A Small Helical Binder for the Flavoprotein NrdI, Variant by Variant

The site in this exercise set a mixed chemical problem. It was largely greasy, with a phenylalanine, leucines, valines, a proline and a tryptophan at the chain's end, yet it was edged with lysines and an asparagine and crossed by exposed backbone. A binder therefore had to bury oily surface while still satisfying polar groups. The target was NrdI from Treponema pectinovorum, a flavoprotein that helps assemble class Ib ribonucleotide reductase. All structures and binding outcomes described here were computed, not measured in a laboratory.

Target sequence, possibly one domain of the protein: MKIIYATAHGSTRKFLDKLAVTDALELKDGSEKVSEDFILFTPTTGNGLVPENVKTFLKDNHLHLKAVVGNCSSARHAKTFGFAADSISQEYKVPVLFKYEGEGSQSDVTIMKNLIAAW

Starting binder, a 65-residue minibinder: MLRMSKEDAKKYVRLYARNQRRGNAKALKLVIERMRRKYPNYSDEELIRAFGRAMKKYGPEVLKQ

Three binder helices met the target. On helix 1, Y16 hydrogen-bonded to the backbone of the target's V96 and L97, and Q20 lay against V96. On helix 2, L28 covered F98. Helix 3 did most of the work: E45, I48 and R49 gathered around N114, with R49 hydrogen-bonded to it; the backbone of G52 hydrogen-bonded to W119; R53 and K56 held the A118 and W119 end; and M55 and L63 covered the loop around P95. This design was the first current lead.

It would seem, from the predictions, that E45D with I48V left affinity for the target higher. On helix 3, E45 had only rested against the target's N114, whereas D45 also hydrogen-bonded to it. V48 kept I48's contacts with N114 and L115. The shorter acid may have suited the polar asparagine better, though the edits were not separated. Both were carried into the current lead.

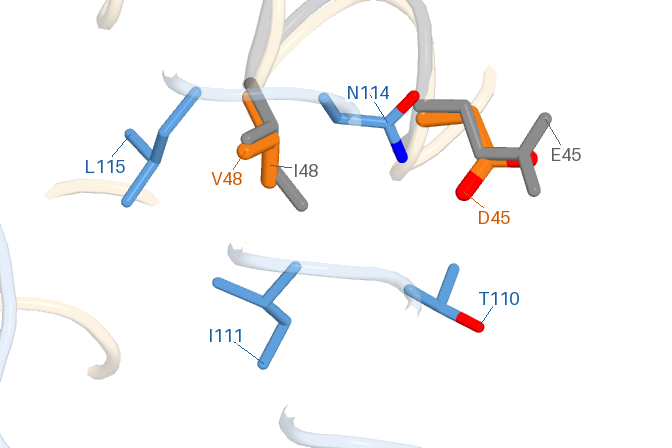
Close-up of E45D and I48V beside the target's T110, I111, N114 and L115, with the old side chains gray, the new ones orange and the target blue. Each close-up shows one of several predicted models, with close polar atoms joined by dashes; the text goes by what most predictions agree on, which may be fewer bonds.

The affinity of the variant with R49M and R53H was predicted to sink far below the current lead. R49 had hydrogen-bonded to the target's N114 and covered A117, but M49 made only faint contact there. H53 kept R53's contact with A118 and added a hydrogen bond to its backbone, while K56 moved its own bond from A118's backbone to W119's. Methionine could not replace arginine's charged, hydrogen-bonding group, a likely reason for the loss. The lead stayed as it was.

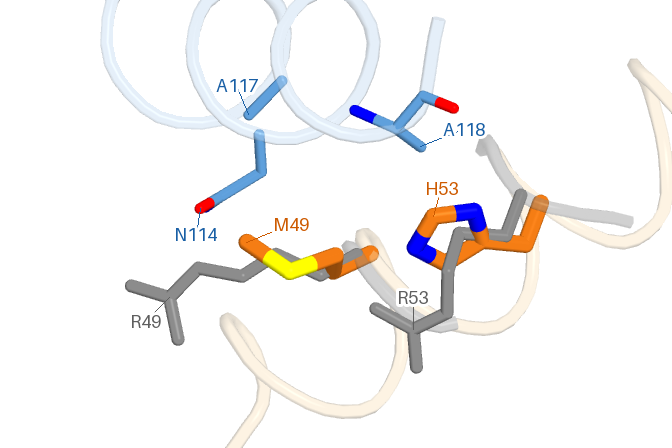
Close-up of R49M and R53H with the target's N114, A117 and A118.

Mutation: Y16H with K56V. Predicted binding call: weakened relative to the current lead. On helix 1, Y16 had hydrogen-bonded to the backbone of V96 and L97 and lain against L97; H16 only grazed them. On helix 3, V56 rested against A118 and W119 but lost K56's hydrogen bond to A118's backbone. Valine's side chain has no hydrogen-bonding group, which may have contributed. Neither edit was kept.

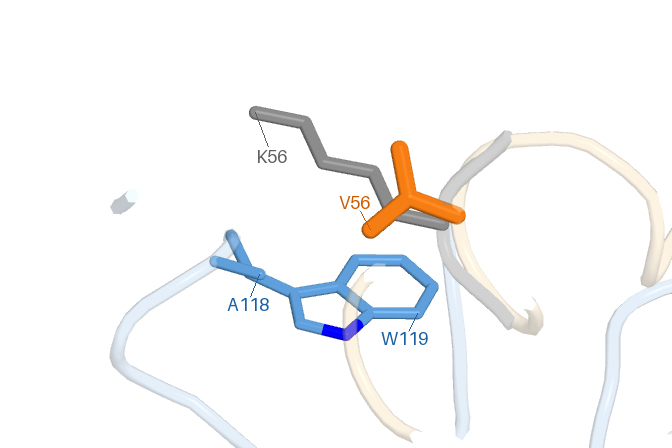
Close-up of K56V with the target's A118 and W119.

The binder was next altered by Q20Y and K56W, and its predicted grip on the target was thereby greatly loosened. The new contacts looked generous: Y20 hydrogen-bonded to the target's D86 and K99, and W56 touched I39, A67, L97, A118 and W119 while hydrogen-bonding to L115's backbone. In exchange, K56's bond to A118's backbone, G52's backbone bond to W119 and M55's contact with L97 all disappeared. Tryptophan's bulk may have disturbed its neighbors. The lead was unchanged.

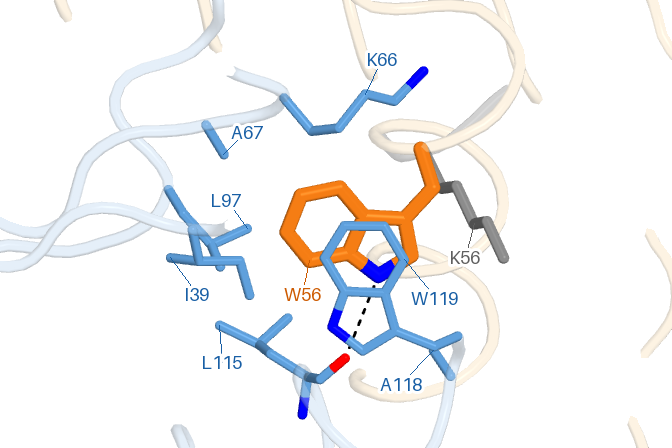
Close-up of K56W with the target's I39, A67, L97, L115, A118 and W119 among the residues drawn.

The likely effect of Q20I with L28A was that binding got much weaker, by prediction. I20 reached V96, F98 and K99, and its backbone hydrogen-bonded to K99. A28, however, lost L28's contact with F98 altogether. Elsewhere I32 met I111, M55 let go of P95, and K56 switched its bond from A118's backbone to W119's. Alanine was probably too small to cover the phenylalanine. Both edits were dropped.

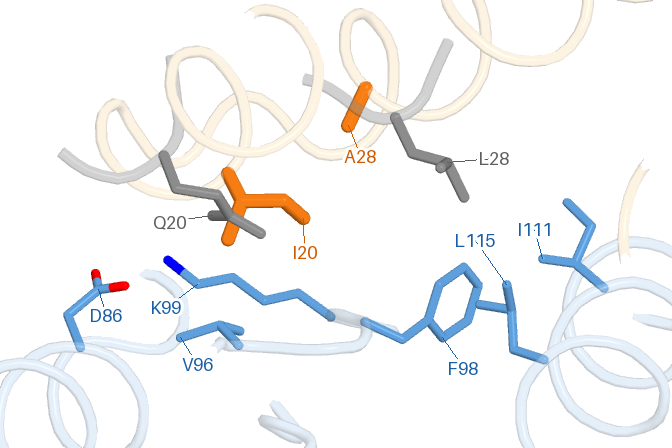
Close-up of Q20I and L28A with the target's V96, F98, K99 and I111 among the residues drawn.

What M55T with K64A did, basically, was boost predicted binding. Both positions lay on helix 3. T55 kept M55's contacts with the target's P95 and L97 and added one with W119. K64 had only brushed K93, and A64 made no lasting contact. Removing one of two like charges may have eased some repulsion, but the pair was never split, so neither edit could claim the gain. Both joined D45 and V48 in the current lead.

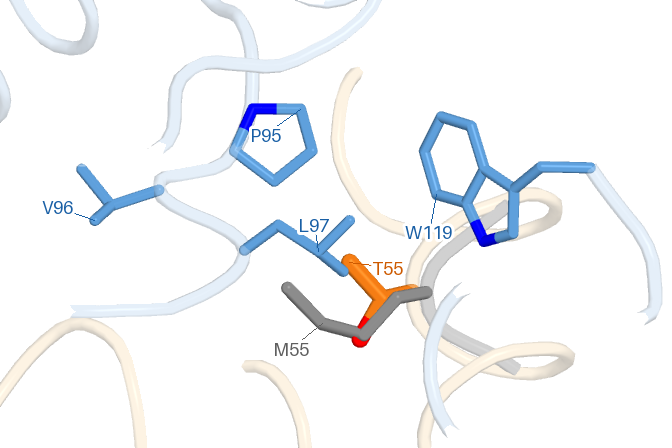
Close-up of M55T with the target's P95, V96, L97 and W119.

It would seem, in the modelling, that L28E with G52Q left affinity for the target far lower. L28 had covered F98, and G52's backbone had hydrogen-bonded to W119. The variant gave no trustworthy bound arrangement, so its new contacts could not be read. A charged glutamate was probably a poor partner for the greasy F98. The lead kept L28 and G52.

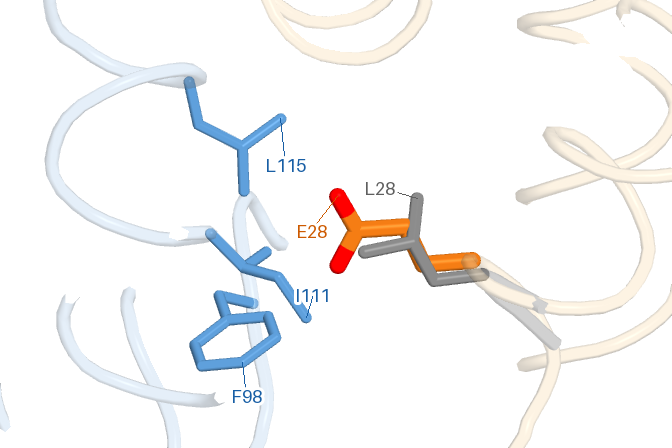
Close-up of L28E, with the variant laid onto the earlier design's pose, beside the target's F98, I111 and L115.

The affinity of the variant with L28Y and L63K was predicted to fall far below the current lead. L28 had sat on F98, and L63, near the end of helix 3, had covered K93, V94 and P95. Again the model placed the binder too uncertainly for its contacts to be trusted. K63 would have brought a positive charge toward the target's own lysine, K93, which may have hurt. Neither edit went forward.

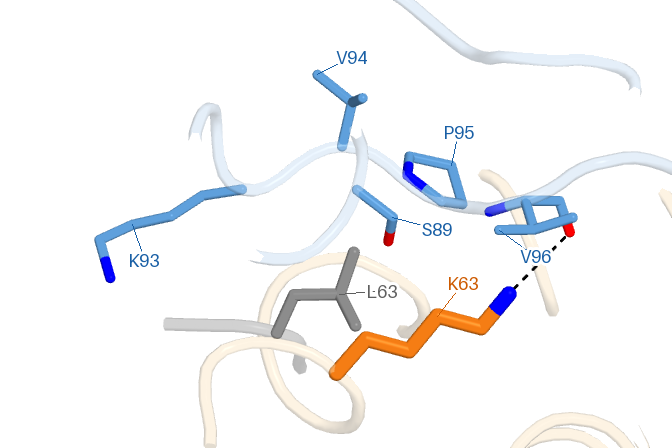
Close-up of L63K with the target's S89, K93, V94, P95 and V96.

Mutation: R21S with L63V. Predicted binding call: about unchanged relative to the current lead. On helix 1, R21 had only skimmed the target's Q90, and S21 made no lasting contact. V63 kept all of L63's contacts with K93, V94 and P95. Small contacts also appeared from Q20 to K99, F51 to L115 and P60 to P95. Valine is greasy like leucine, which fits the level result. The lead stayed put.

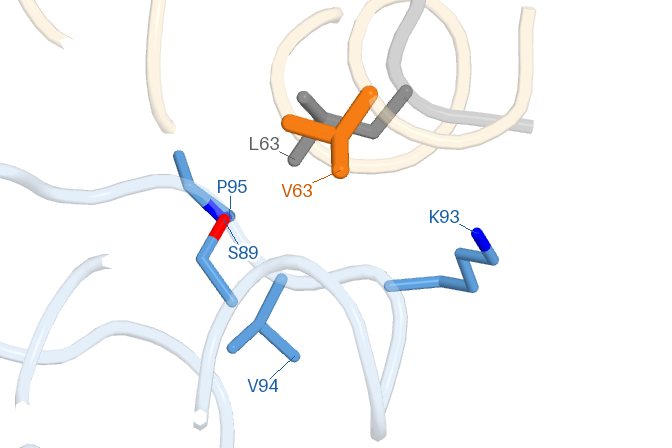
Close-up of L63V with the target's S89, K93, V94 and P95.

The binder was altered by M4K and V48T, and its predicted grip on the target was thereby loosened. Residue 4, in a loop, touched nothing on the target before or after. V48 had covered I111, N114 and L115, whereas T48 only grazed I111. That pointed to V48T as the likelier culprit, since threonine's more polar side chain suited a greasy patch less well. The lead kept M4 and V48.

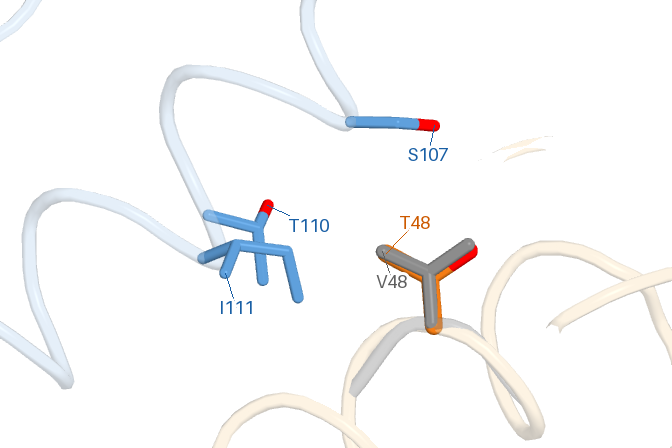
Close-up of V48T, with the old binder laid onto the new pose, beside the target's S107, T110 and I111.

The likely effect of R21M with G59A was that predicted binding got neither clearly stronger nor weaker. M21 gave up R21's slight contact with the target's Q90. On helix 3, A59 settled against P95, which G59 had hardly met, while Y16 lost its contact with L97. The small gain and small loss may simply have offset each other. Neither edit was adopted.

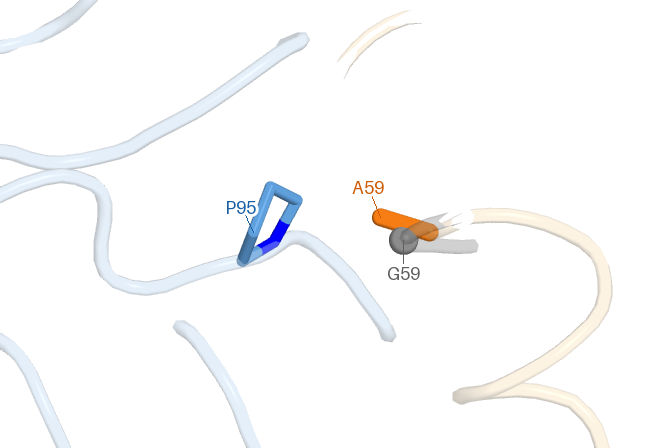
Close-up of G59A with the target's P95.

What R21L with K56E did, basically, was reduce predicted binding by a large margin. R21 had offered little more than a passing contact with Q90, but K56 had hydrogen-bonded to A118's backbone and lain against W119. No reliable placement emerged for the variant. Swapping lysine's positive charge for a negative one at this busy position may have been the larger fault, though the edits came together. The lead was retained.

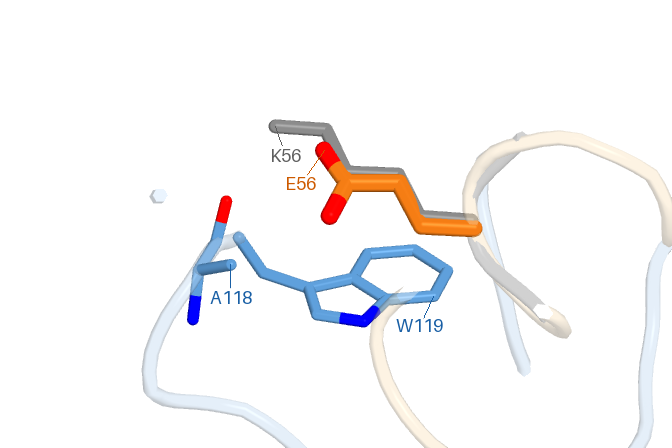
Close-up of K56E, with the variant laid onto the earlier design's pose, beside the target's A118 and W119.

It would seem, computationally, that T55I with L63M left affinity for the target lower. I55 held the same partners as T55, namely P95, L97 and W119. M63 kept P95, lost K93 and V94, and met V96. Q20 gained a hydrogen bond to V96's backbone, L28 touched I111, and P60 touched P95. The contacts did not explain the drop. The lead kept T55 and L63.

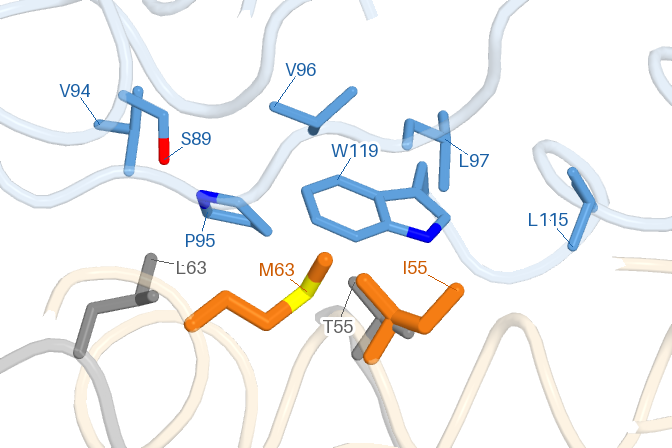
Close-up of T55I and L63M with the target's V94, P95, V96, L97 and W119 among the residues drawn.

The affinity of the variant with V48I and L63M was predicted to stay about level with the current lead. I48 kept V48's contacts with I111, N114 and L115, and M63 kept L63's with K93, V94 and P95. All four side chains are greasy, so like replaced like. The result also hinted that L63M was tolerable, leaving T55I the likelier problem in the previous variant. Nothing was carried forward.

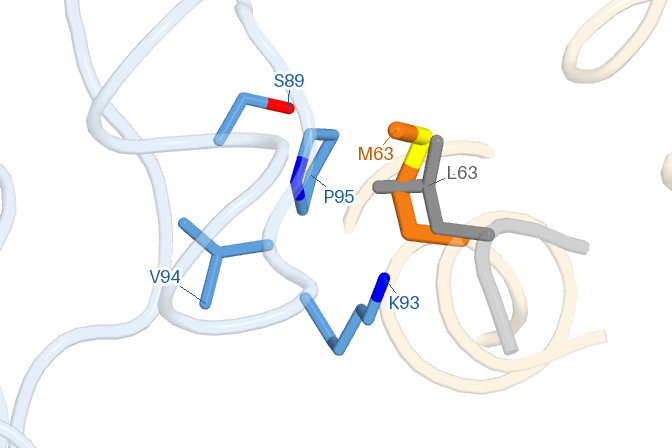
Close-up of L63M with the target's S89, K93, V94 and P95.

Mutation: F51W with P60W. Predicted binding call: weakened relative to the current lead. W51 gained contact with L97 and L115, and W60 with K93. Q20 also hydrogen-bonded to K99 through both backbone and side chain. Yet Y16 lost its hydrogen bond to L97's backbone, R49 lost A117, and K56's bond moved from A118's backbone to W119's. Two bulky tryptophans may have pushed better contacts aside. The lead did not change.

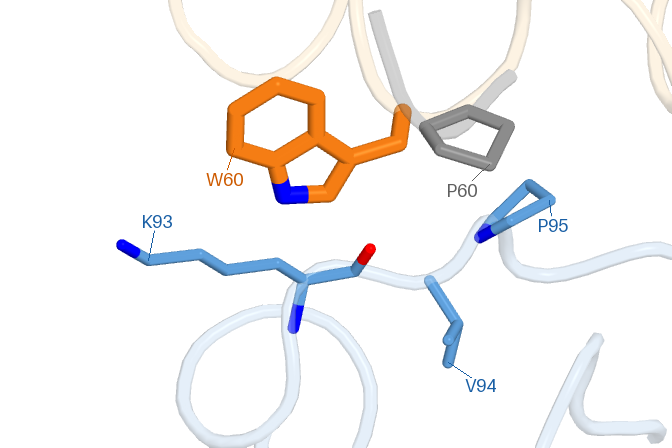
Close-up of P60W with the target's K93, V94 and P95.

The binder was altered by Q20M and L28V, and its predicted grip on the target was thereby greatly loosened. M20 held V96 and added K99, and V28 still touched F98. Y16 gained a hydrogen bond to V96's backbone but lost its contact with L97, R49 lost A117, and T55 lost L97. Valine, smaller than leucine, may have covered F98 less fully. Both edits were set aside.

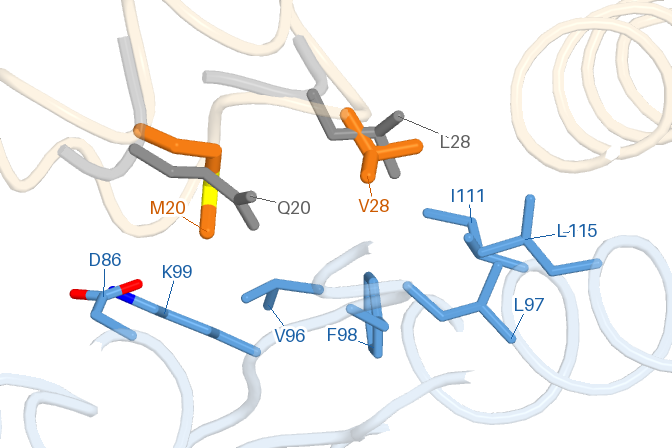
Close-up of Q20M and L28V with the target's V96, L97, F98 and K99 among the residues drawn.

The likely effect of L28V with R49I was that binding got much weaker, by prediction. V28 again touched F98. I49 still lay against N114 but lost R49's hydrogen bond to it and the contact with A117. Y16 gained a bond to V96's backbone yet left L97, T55 also left L97, K29 met I111, and K56 shifted its bond from A118's backbone to W119's. Isoleucine, like methionine before it, could not supply arginine's hydrogen bond. The lead stood.

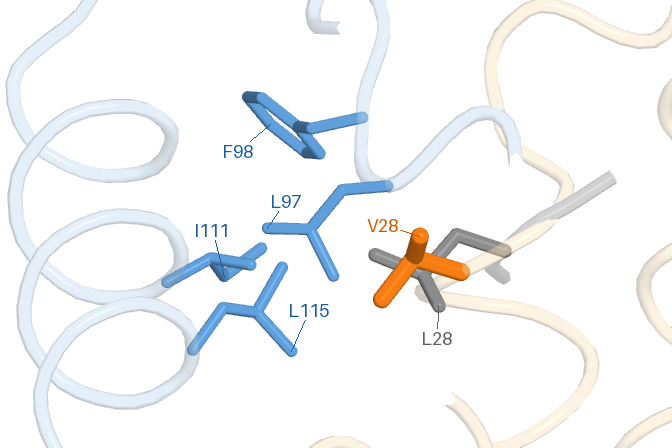
Close-up of L28V with the target's L97, F98, I111 and L115.

The best design overall was therefore the start plus E45D, I48V, M55T and K64A, predicted to bind far better than the starting binder: MLRMSKEDAKKYVRLYARNQRRGNAKALKLVIERMRRKYPNYSDDELVRAFGRATKKYGPEVLAQ

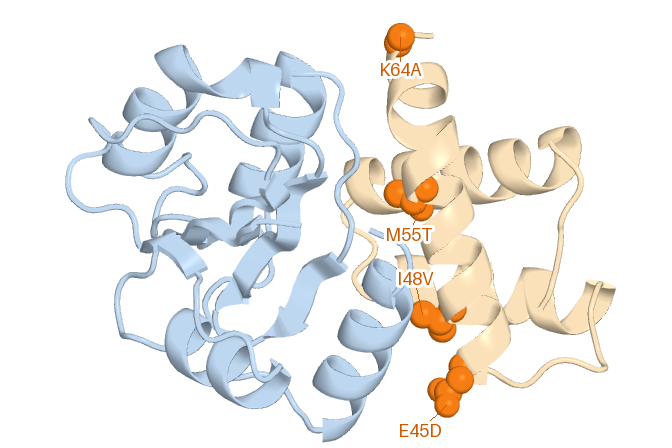
The whole final complex, with the target pale blue, the binder pale orange and the side chains that differ from the start shown as orange spheres.

What did this target want from a binder? The predictions favored leucine at 28, over F98; alanine, valine, tyrosine and glutamate all appeared in much weaker variants, though always beside another edit. They favored arginine at 49, hydrogen-bonded to N114, over greasy replacements, and lysine at 56, reaching A118's backbone and W119, over valine, tryptophan or glutamate. Y16 and G52 also looked worth keeping, on thinner evidence.

At 45, a short acid facing N114 was favored, and at 48 a greasy, branched side chain, valine or isoleucine, over threonine. Threonine at 55 appeared to suit the patch formed by P95, L97 and W119 better than isoleucine. Position 63 accepted leucine, valine and probably methionine, but lysine there, near K93, was best avoided. Position 21 seemed free to vary. Replacements for Q20 appeared only in much weaker variants, yet never alone, so their own effect remained open.

The broader lesson was that new contacts did not guarantee better predicted binding. Large aromatic side chains added contacts at 20, 51, 56 and 60, but those variants lost established ones and were predicted to be weaker. The predictions favored small adjustments that left the anchors on F98, N114 and the A118 to W119 end undisturbed.